# Designing a nanobody against a WXG100 family protein

The starting design is a 116-residue nanobody (VHH) that rests its three binding loops on the helices of a WXG100 family type VII secretion target from Mycobacteriales. All structures and binding changes described here are predictions of a computational model, not observations.

Target sequence: MAGVNADPSSLRTLRADIDRTQREIKQAIARTRGALRSAQWKDSMKDQFERELESTLRTLDAFDRNADQLKAHLDRKARELDQYLGR

Starting design: EVQLVESGGGLVQAGGSLRLFCAASGFSLSFYDIAWLRQAPGKRREWVALIDLLDRTTYADSVKDRFTISRDNAKNTVSLQMNSLKPEDTAIYFCARDFVTPFDLWGQGTQVTVSS

Modelled complex:
């Protein structure tokens, strides 16, 4: 397989890993949000962190969209390799 | 600049169905919890359904198995499918986003009227 950089199973594994990473990021955001909501703490440092966190969500949204596009690409490539390899 | 706008309300006969939509502009819904709430005339606003940022859903007991909340991040919308509607479901329906400050952004609401 000297001319093939990956097999279909490897591409599907990468796709699954990306999907899990996206979910883990959302879980981390949910945990941080929950901690901030339940904390009996209020000062300018908390307010600044909350604003920075909400600003960061815009960047994470872009990552999330790009990851979705990559997953779709990996799905297509795995199907094409299956066809090429007669699987 | 940031908005939630509800649509899809109307008049429907008991037993019928409606689908409500909540469209976001000025921000992405992807990392927020989105809830539907409703307020009937003379009553307090009550929670109806929520979809969290991991797409897990929860429902008020009064609408469970009849209503379905779903999210479409590509269209930046959340929807509420309402089946087997009852006169008791008559209310203004609001969507709201939920993050650190609960329900910090609300739509204007859409009227749902269920005739007997």
């Amino acid at each position: 397989m000297a001319g093939v950089n990956a097999d279909p199973s490897s591409l599907r594994t990468l796709r699954a890993d990306i999907d899990r990473t996206q979910r883990e990021i959302k879980q981390a955001i949910a945990r941080t949000r929950g901690a901030l909501r339940s904390a009996q703490w209020k000062d300018s440092m908390k307010d600044q962190f909350e604003r920075e966190l909400e600003s960061t969500l815009r960047t994470l949204d872009a990552f999330d969209r790009n990851a979705d596009q990559l997953k779709a690409h990996l799905d297509r490539k795995a199907r094409e390799l299956d066809q090429y390899l007669g699987r | 600049e940031v908005q939630l706008v509800e649509s899809g309300g109307g008049l429907v006969q008991a037993g019928g169905s409606l689908r409500l939509f909540c469209a976001a502009s000025g921000f992405s819904l992807s990392f927020y919890d989105i809830a539907w709430l409703r307020q009937a005339p003379g009553k307090r606003r009550e929670w109806v359904a929520l979809i969290d940022l991991l797409d897990r859903t929860t429902y008020a007991d009064s609408v469970k198995d009849r209503f379905t909340i779903s999210r479409d991040n590509a269209k930046n919308t959340v929807s509420l499918q309402m089946n087997s509607l009852k006169p008791e479901d008559t209310a203004i329906y609001f969507c709201a986003r939920d993050f650190v400050t609960p329900f910090d952004l609300w739509g204007q609401g859409t009227q749902v009227t269920v005739s007997s």

Residues are numbered sequentially along each chain, without an antibody numbering scheme. In CDR1, S28 and S30 hydrogen-bond to target D61, Y32 touches target L57, and D33 forms a salt bridge with target R33. F31 lies on a hydrophobic patch formed by target I29, L57 and L60. In CDR2, L53 and L54 rest around target K26. In CDR3, D98 pairs with target R37, F99 and V100 lie between target R33 and the E50 to L57 stretch, and P102 leans on target R37.

Each candidate is made from the best design so far, called the working design. Substitutions always refer to the nanobody.

## Candidate 1

With S28N, F31R and F99L, the candidate is predicted to bind much more weakly than the starting design, which remains the working design. The model cannot place it reliably, so its contacts are unknown. One plausible cause is that F31R brings a charge into the hydrophobic patch, although the other substitutions also alter contact residues.

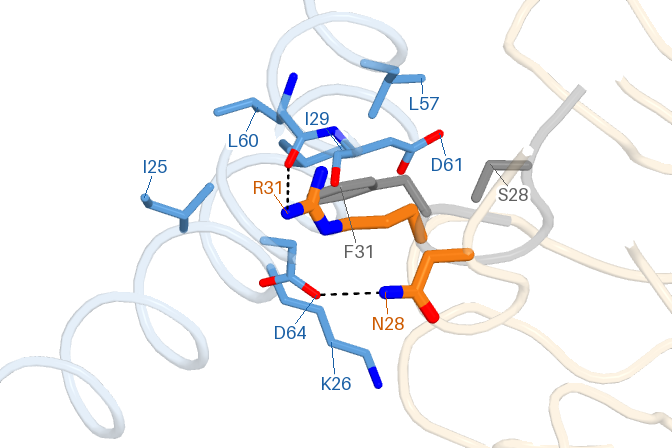
F31R and S28N near target I29, L57, L60 and D61, with old side chains gray, new ones orange and target residues blue. The close-ups each come from a single predicted structure, whose polar contacts are dashed; the text follows the consensus of the predictions, so the two can differ.

## Candidate 2

Given F31Y, D33S and L54I, the candidate is expected to fall short of the working design in binding. Again no dependable pose emerges. Serine cannot keep the salt bridge to target R33, and tyrosine adds a hydroxyl to a ring in largely nonpolar surroundings; either could be costly.

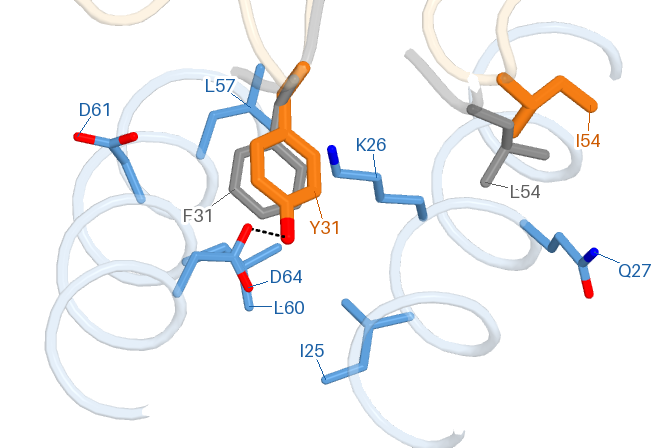
F31Y and L54I with target K26, Q27, L57 and L60.

## Candidate 3

S30R, Y32F and R56E together give a tighter predicted binder, which becomes the working design. Where S30 made a hydrogen bond to target D61, R30 forms salt bridges with target D61, D64 and D68 and lies along target D64 and R65. These aspartates sit on successive helical turns, an arrangement well suited to a long, positive side chain.

F32 keeps target L57 and adds target E54, which F99 releases, while position 56 stays out of contact. The arginine is the likeliest source of the gain, though it is not tested alone.

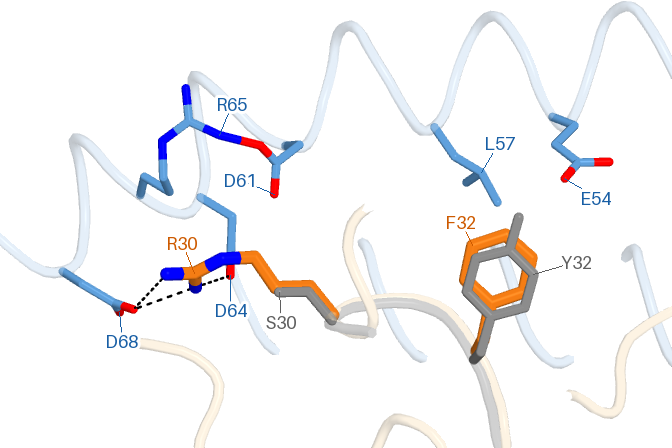
S30R and Y32F with target E54, L57, D61, D64 and D68.

## Candidate 4

The modelled interaction keeps about the same strength with L54F, D98E and F99W, and the working design is unchanged. F54 trades target R23 for target A30, and the larger W99 additionally reaches target I29. E98, however, only grazes target R37, where the shorter aspartate made a salt bridge. Gains and losses may cancel.

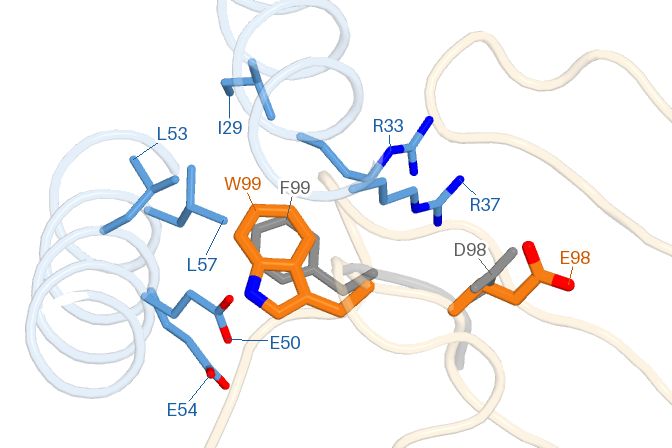
F99W and D98E with target I29, R33, R37 and L57.

## Candidate 5

Carrying D33Q, T101N and P102Q, the candidate binds more weakly in the model and is set aside. Neutral Q33 gives up the salt bridge with target R33, the most evident loss, although the F31 backbone now bonds to that arginine. In CDR3, N101 stays marginal, and Q102 loses the proline's faint contact with target R37.

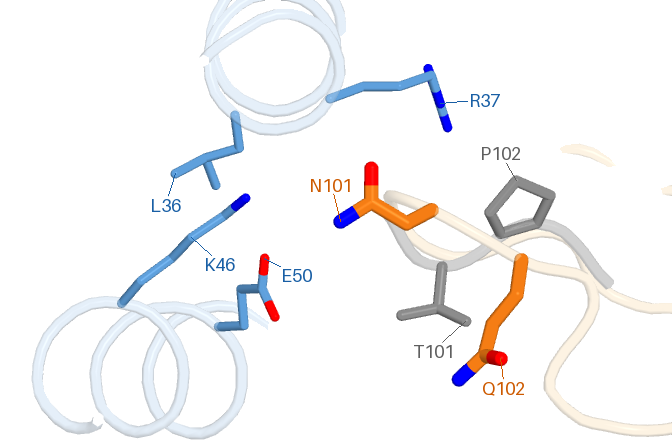
T101N and P102Q with target R37, K46 and E50.

## Candidate 6

With F32I, D55G and F103Y, the candidate is expected to surpass the working design, and it takes over that role. I32 gives up the ring's contacts with target E54 and L57, and positions 55 and 103 have no lasting contact before or after.

CDR3 shifts instead: F99 and V100 gain target E54, and P102 settles against target R37. Meanwhile F99 leaves target R33 and L53, and nanobody R97 loses a salt bridge to target E54. The contacts do not clearly explain the gain; a change in loop seating is one possibility.

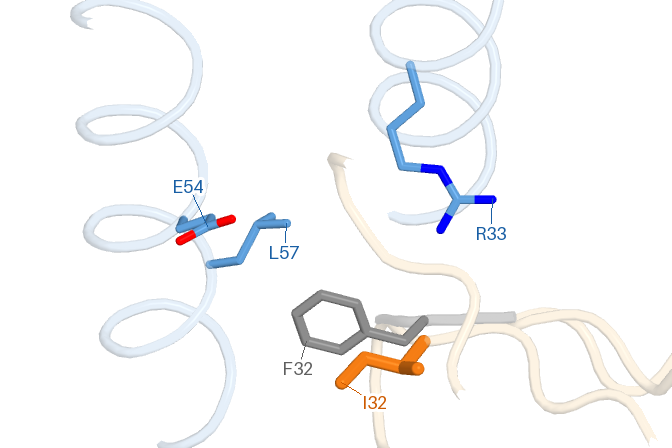
F32I with target R33, E54 and L57.

## Candidate 7

R30Q, V100I and T101I yield a far looser predicted binder, which is discarded. No trustworthy pose is available. Glutamine lacks the charge that pairs R30 with the target's aspartates, and the larger isoleucine may fit poorly where V100 meets target E50, L53 and E54.

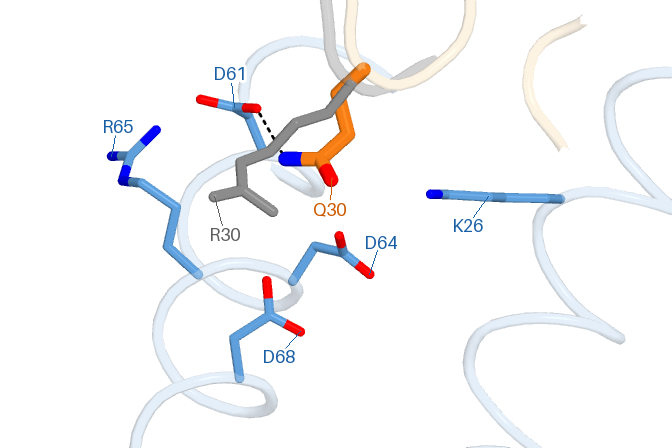
R30Q with target D61, D64, R65 and D68.

## Candidate 8

The computed interaction loses a great deal of strength with R30E and L54Y, so neither is kept. The pose is uncertain, but R30E would turn attraction to the target's aspartates into repulsion. Any effect of the bulkier tyrosine near target K26 and Q27 cannot be separated from this.

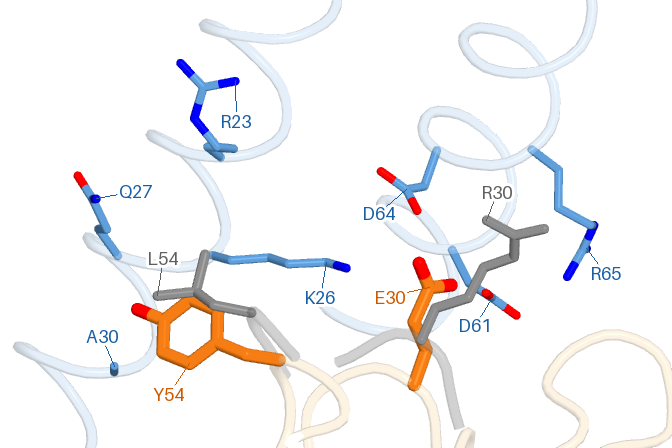
R30E and L54Y with target K26, Q27, D61 and D64.

## Candidate 9

With R30S, D98E and F99L, predicted binding is much weaker, and the working design stands. S30 offers a hydrogen bond to target D64 in place of the arginine's salt bridges, probably the main cost. E98 retains the aspartate's interactions this time. L99 loses target L57 and moves its backbone hydrogen bond from target R37 to R33, while P102 slips off target R37.

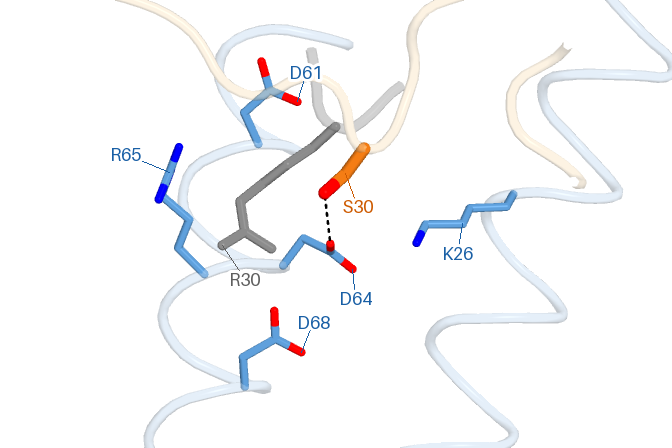
R30S with target D61, D64, R65 and D68.

## Candidate 10

Given S28Y, P102A and D104S, the candidate is expected to fall far short of the working design and is dropped. Y28 still touches target D61 but loses the serine's hydrogen bond, and A102 only brushes target R37. Nanobody R30 also comes close to the like-charged target K26. D104S removes an unfavorable approach to target E54, but any benefit appears to be outweighed.

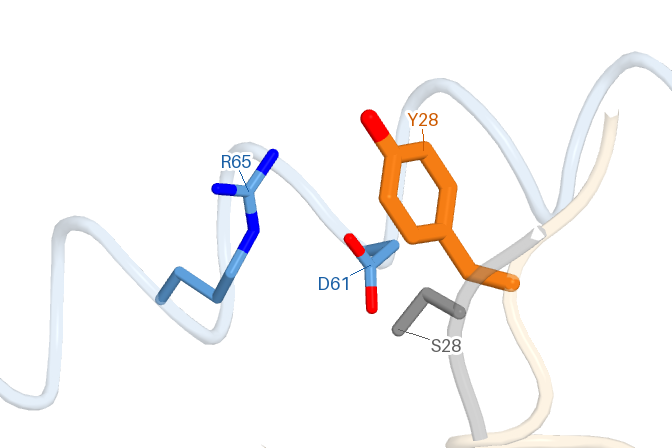
S28Y with target D61 and R65.

## Candidate 11

L29I and F99G produce a tighter predicted binder, which becomes the working design. Nanobody position 29 remains out of contact. G99 gives up the ring's contacts with target E54 and L57 but keeps the backbone hydrogen bond to target R37, and F31 extends its reach to target I25.

The ring at position 99 is therefore dispensable in this setting. Glycine's flexibility may help CDR3 settle, or I29 may reposition CDR1; the pair does not distinguish these explanations.

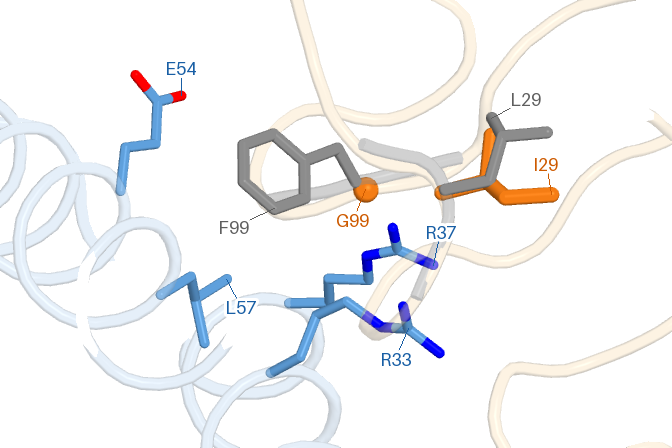
F99G and L29I with target R33, R37, E54 and L57.

## Candidate 12

The modelled interaction loses strength with D98S, G99M and V100A, which are not retained. S98 reduces the salt bridge with target R37 to a hydrogen bond, and the unchanged D33 loses its pairing with target R33. M99 adds contact with target R33 and E54, while the smaller A100 exchanges target L53 and E54 for target L36 and a backbone bond to target R37. The lost charge pairs plausibly dominate.

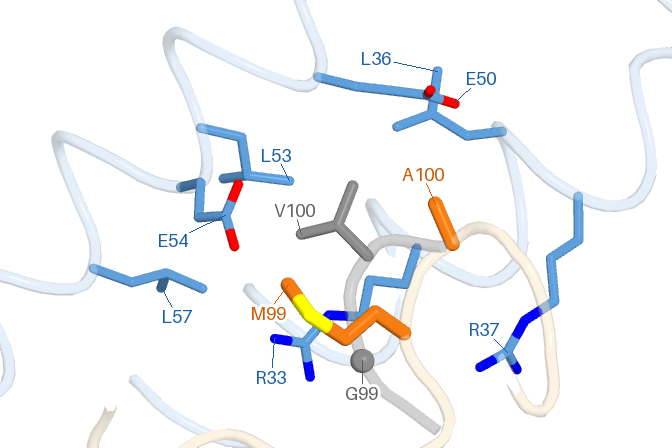
V100A and G99M with target R33, L36, R37, E50 and E54.

## Candidate 13

With R30S, L53I and T101S, the candidate binds far more weakly in the model and is rejected. I53 keeps target K26 and I29 and adds target A30, while S101 loses only a marginal contact. As in candidate 9, S30 is left with a hydrogen bond to target D64, and P102 leaves target R37. The repeated result in different company points to the loss of the arginine.

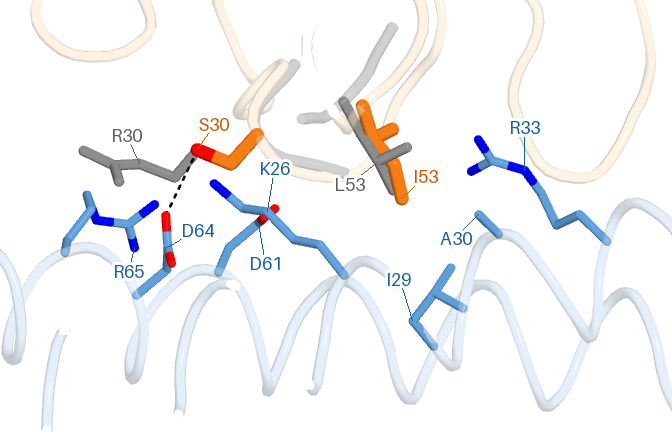
R30S and L53I with target K26, I29, A30, D61 and D64.

## Candidate 14

Given F31L, D98E and G99Y, the candidate is expected to bind less well than the working design, which stays. L31 covers less surface than the ring, losing target I25, L57 and D64, and neighboring R30 loses its salt bridge to target D61. E98 still pairs with target R37. Y99 lies against target E54 and L57 and bonds to the target backbone, apparently without making up the difference.

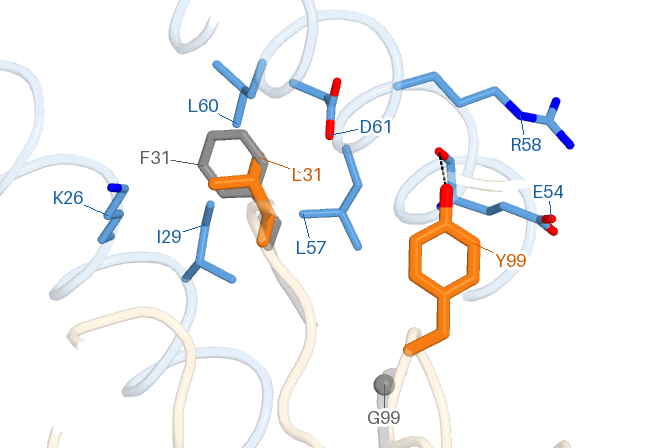
F31L and G99Y with target I29, E54, L57, L60 and D61.

## Candidate 15

F31L, G99H and P102I give a looser predicted binder, which is not carried forward. H99 reaches target E54 and L57, while I102 scarcely meets target R37. L31 shows the same reduced coverage as in candidate 14, and the salt bridge from R30 to target D61 breaks again. This suggests that F31 both fills the patch and helps position its neighbor.

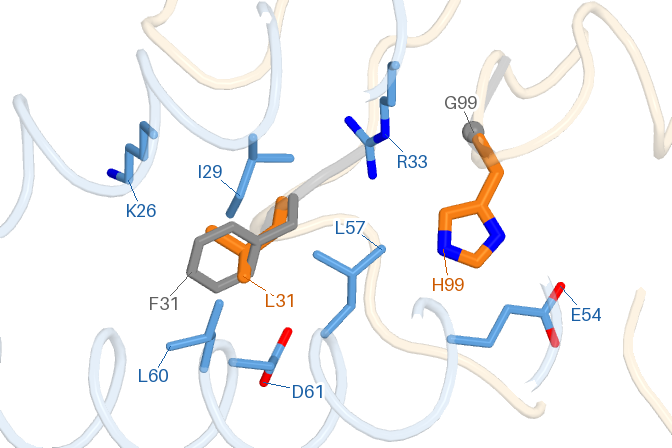
F31L and G99H with target I29, R33, E54, L57 and L60.

## Candidate 16

The computed interaction is greatly weakened by D33P, L54R and P102R, and all are dropped. The model finds no reliable placement, so explanations are tentative. Proline removes the charge that pairs with target R33. The new arginines would face like charges, R54 near target R23 and K26, and R102 near target R37.

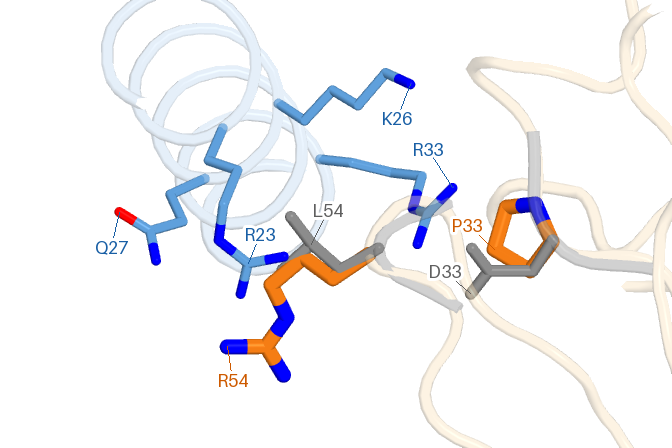
L54R and D33P, overlaid on the working design's pose, with target R23, K26, Q27 and R33.

## Candidate 17

With I32V, L53F and L54Y, predicted binding is much weaker, and the working design is retained. V32 loses only a faint contact with target R33. F53 adds target A30 to the leucine's contacts, while Y54 gains target A30 but loses target R23 and Q27. These modest changes do not account for so large a drop, though adjacent rings may crowd CDR2.

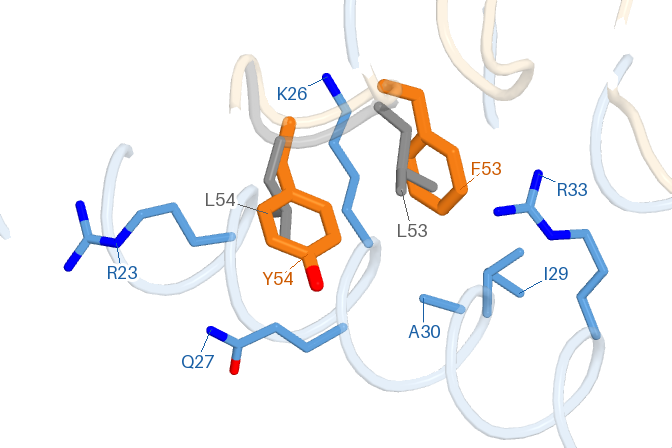
L53F and L54Y with target R23, K26, Q27, I29 and A30.

## Candidate 18

Given R30Y, G99V and P102G, the candidate is expected to fall well below the working design and is discarded. Its pose is unresolved. Tyrosine cannot form salt bridges with the target's aspartates, valine restricts the backbone at position 99, and glycine removes the ring that meets target R37. Each could contribute.

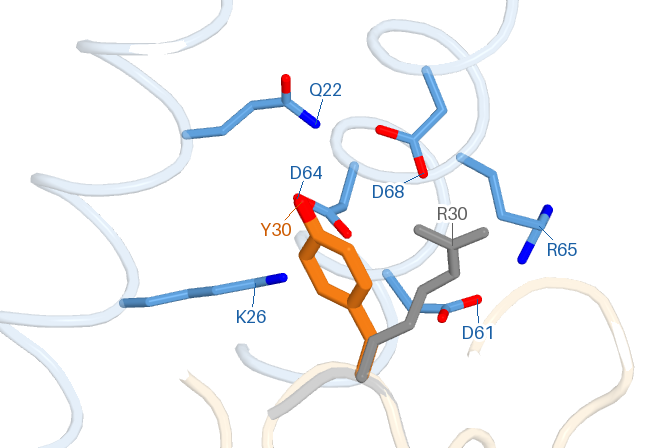
R30Y, overlaid on the working design's pose, with target D61, D64, R65 and D68.

## The resulting design

Candidate 11 is the best design overall. It differs from the start by L29I, S30R, Y32I, D55G, R56E, F99G and F103Y, has a confidently modelled interface, and is predicted to bind far more tightly than the starting design.

Final sequence: EVQLVESGGGLVQAGGSLRLFCAASGFSIRFIDIAWLRQAPGKRREWVALIDLLGETTYADSVKDRFTISRDNAKNTVSLQMNSLKPEDTAIYFCARDGVTPYDLWGQGTQVTVSS

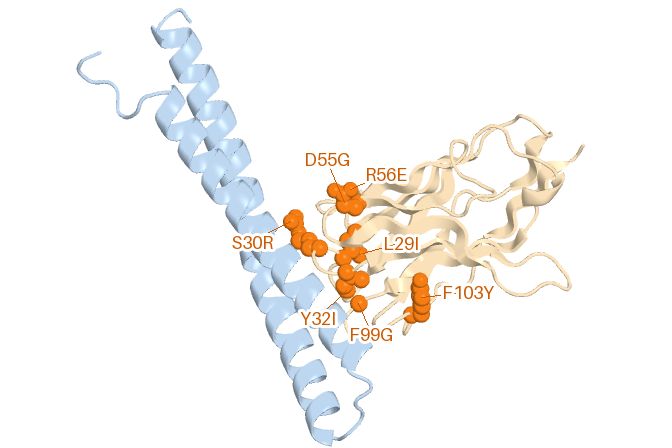
The whole final complex, with the target pale blue, the nanobody pale orange and side chains that differ from the start as orange spheres.

## What this target wants from a binder

Because substitutions were always made in groups, preferences at individual positions are inferences. The predictions most consistently favor arginine at nanobody position 30, facing target D61, D64 and D68: every candidate that replaces it fares much worse. Beside it, they favor phenylalanine at 31 on the patch of target I29, L57 and L60, and serine at 28 to hydrogen-bond with target D61.

Target R33 and R37 call for negative partners, supplied by nanobody D33 and D98. Moderate nonpolar side chains suit the remaining contacts: leucines at 53 and 54 around target K26, valine at 100 against target E50, L53 and E54, and proline at 102 against target R37. Position 99 can bond to target R37 through its backbone, so glycine suffices.

The predictions argue against removing these charge pairs, placing like charges opposite the target's acidic or basic groups, shrinking F31 or making it polar, and putting rings at both 53 and 54.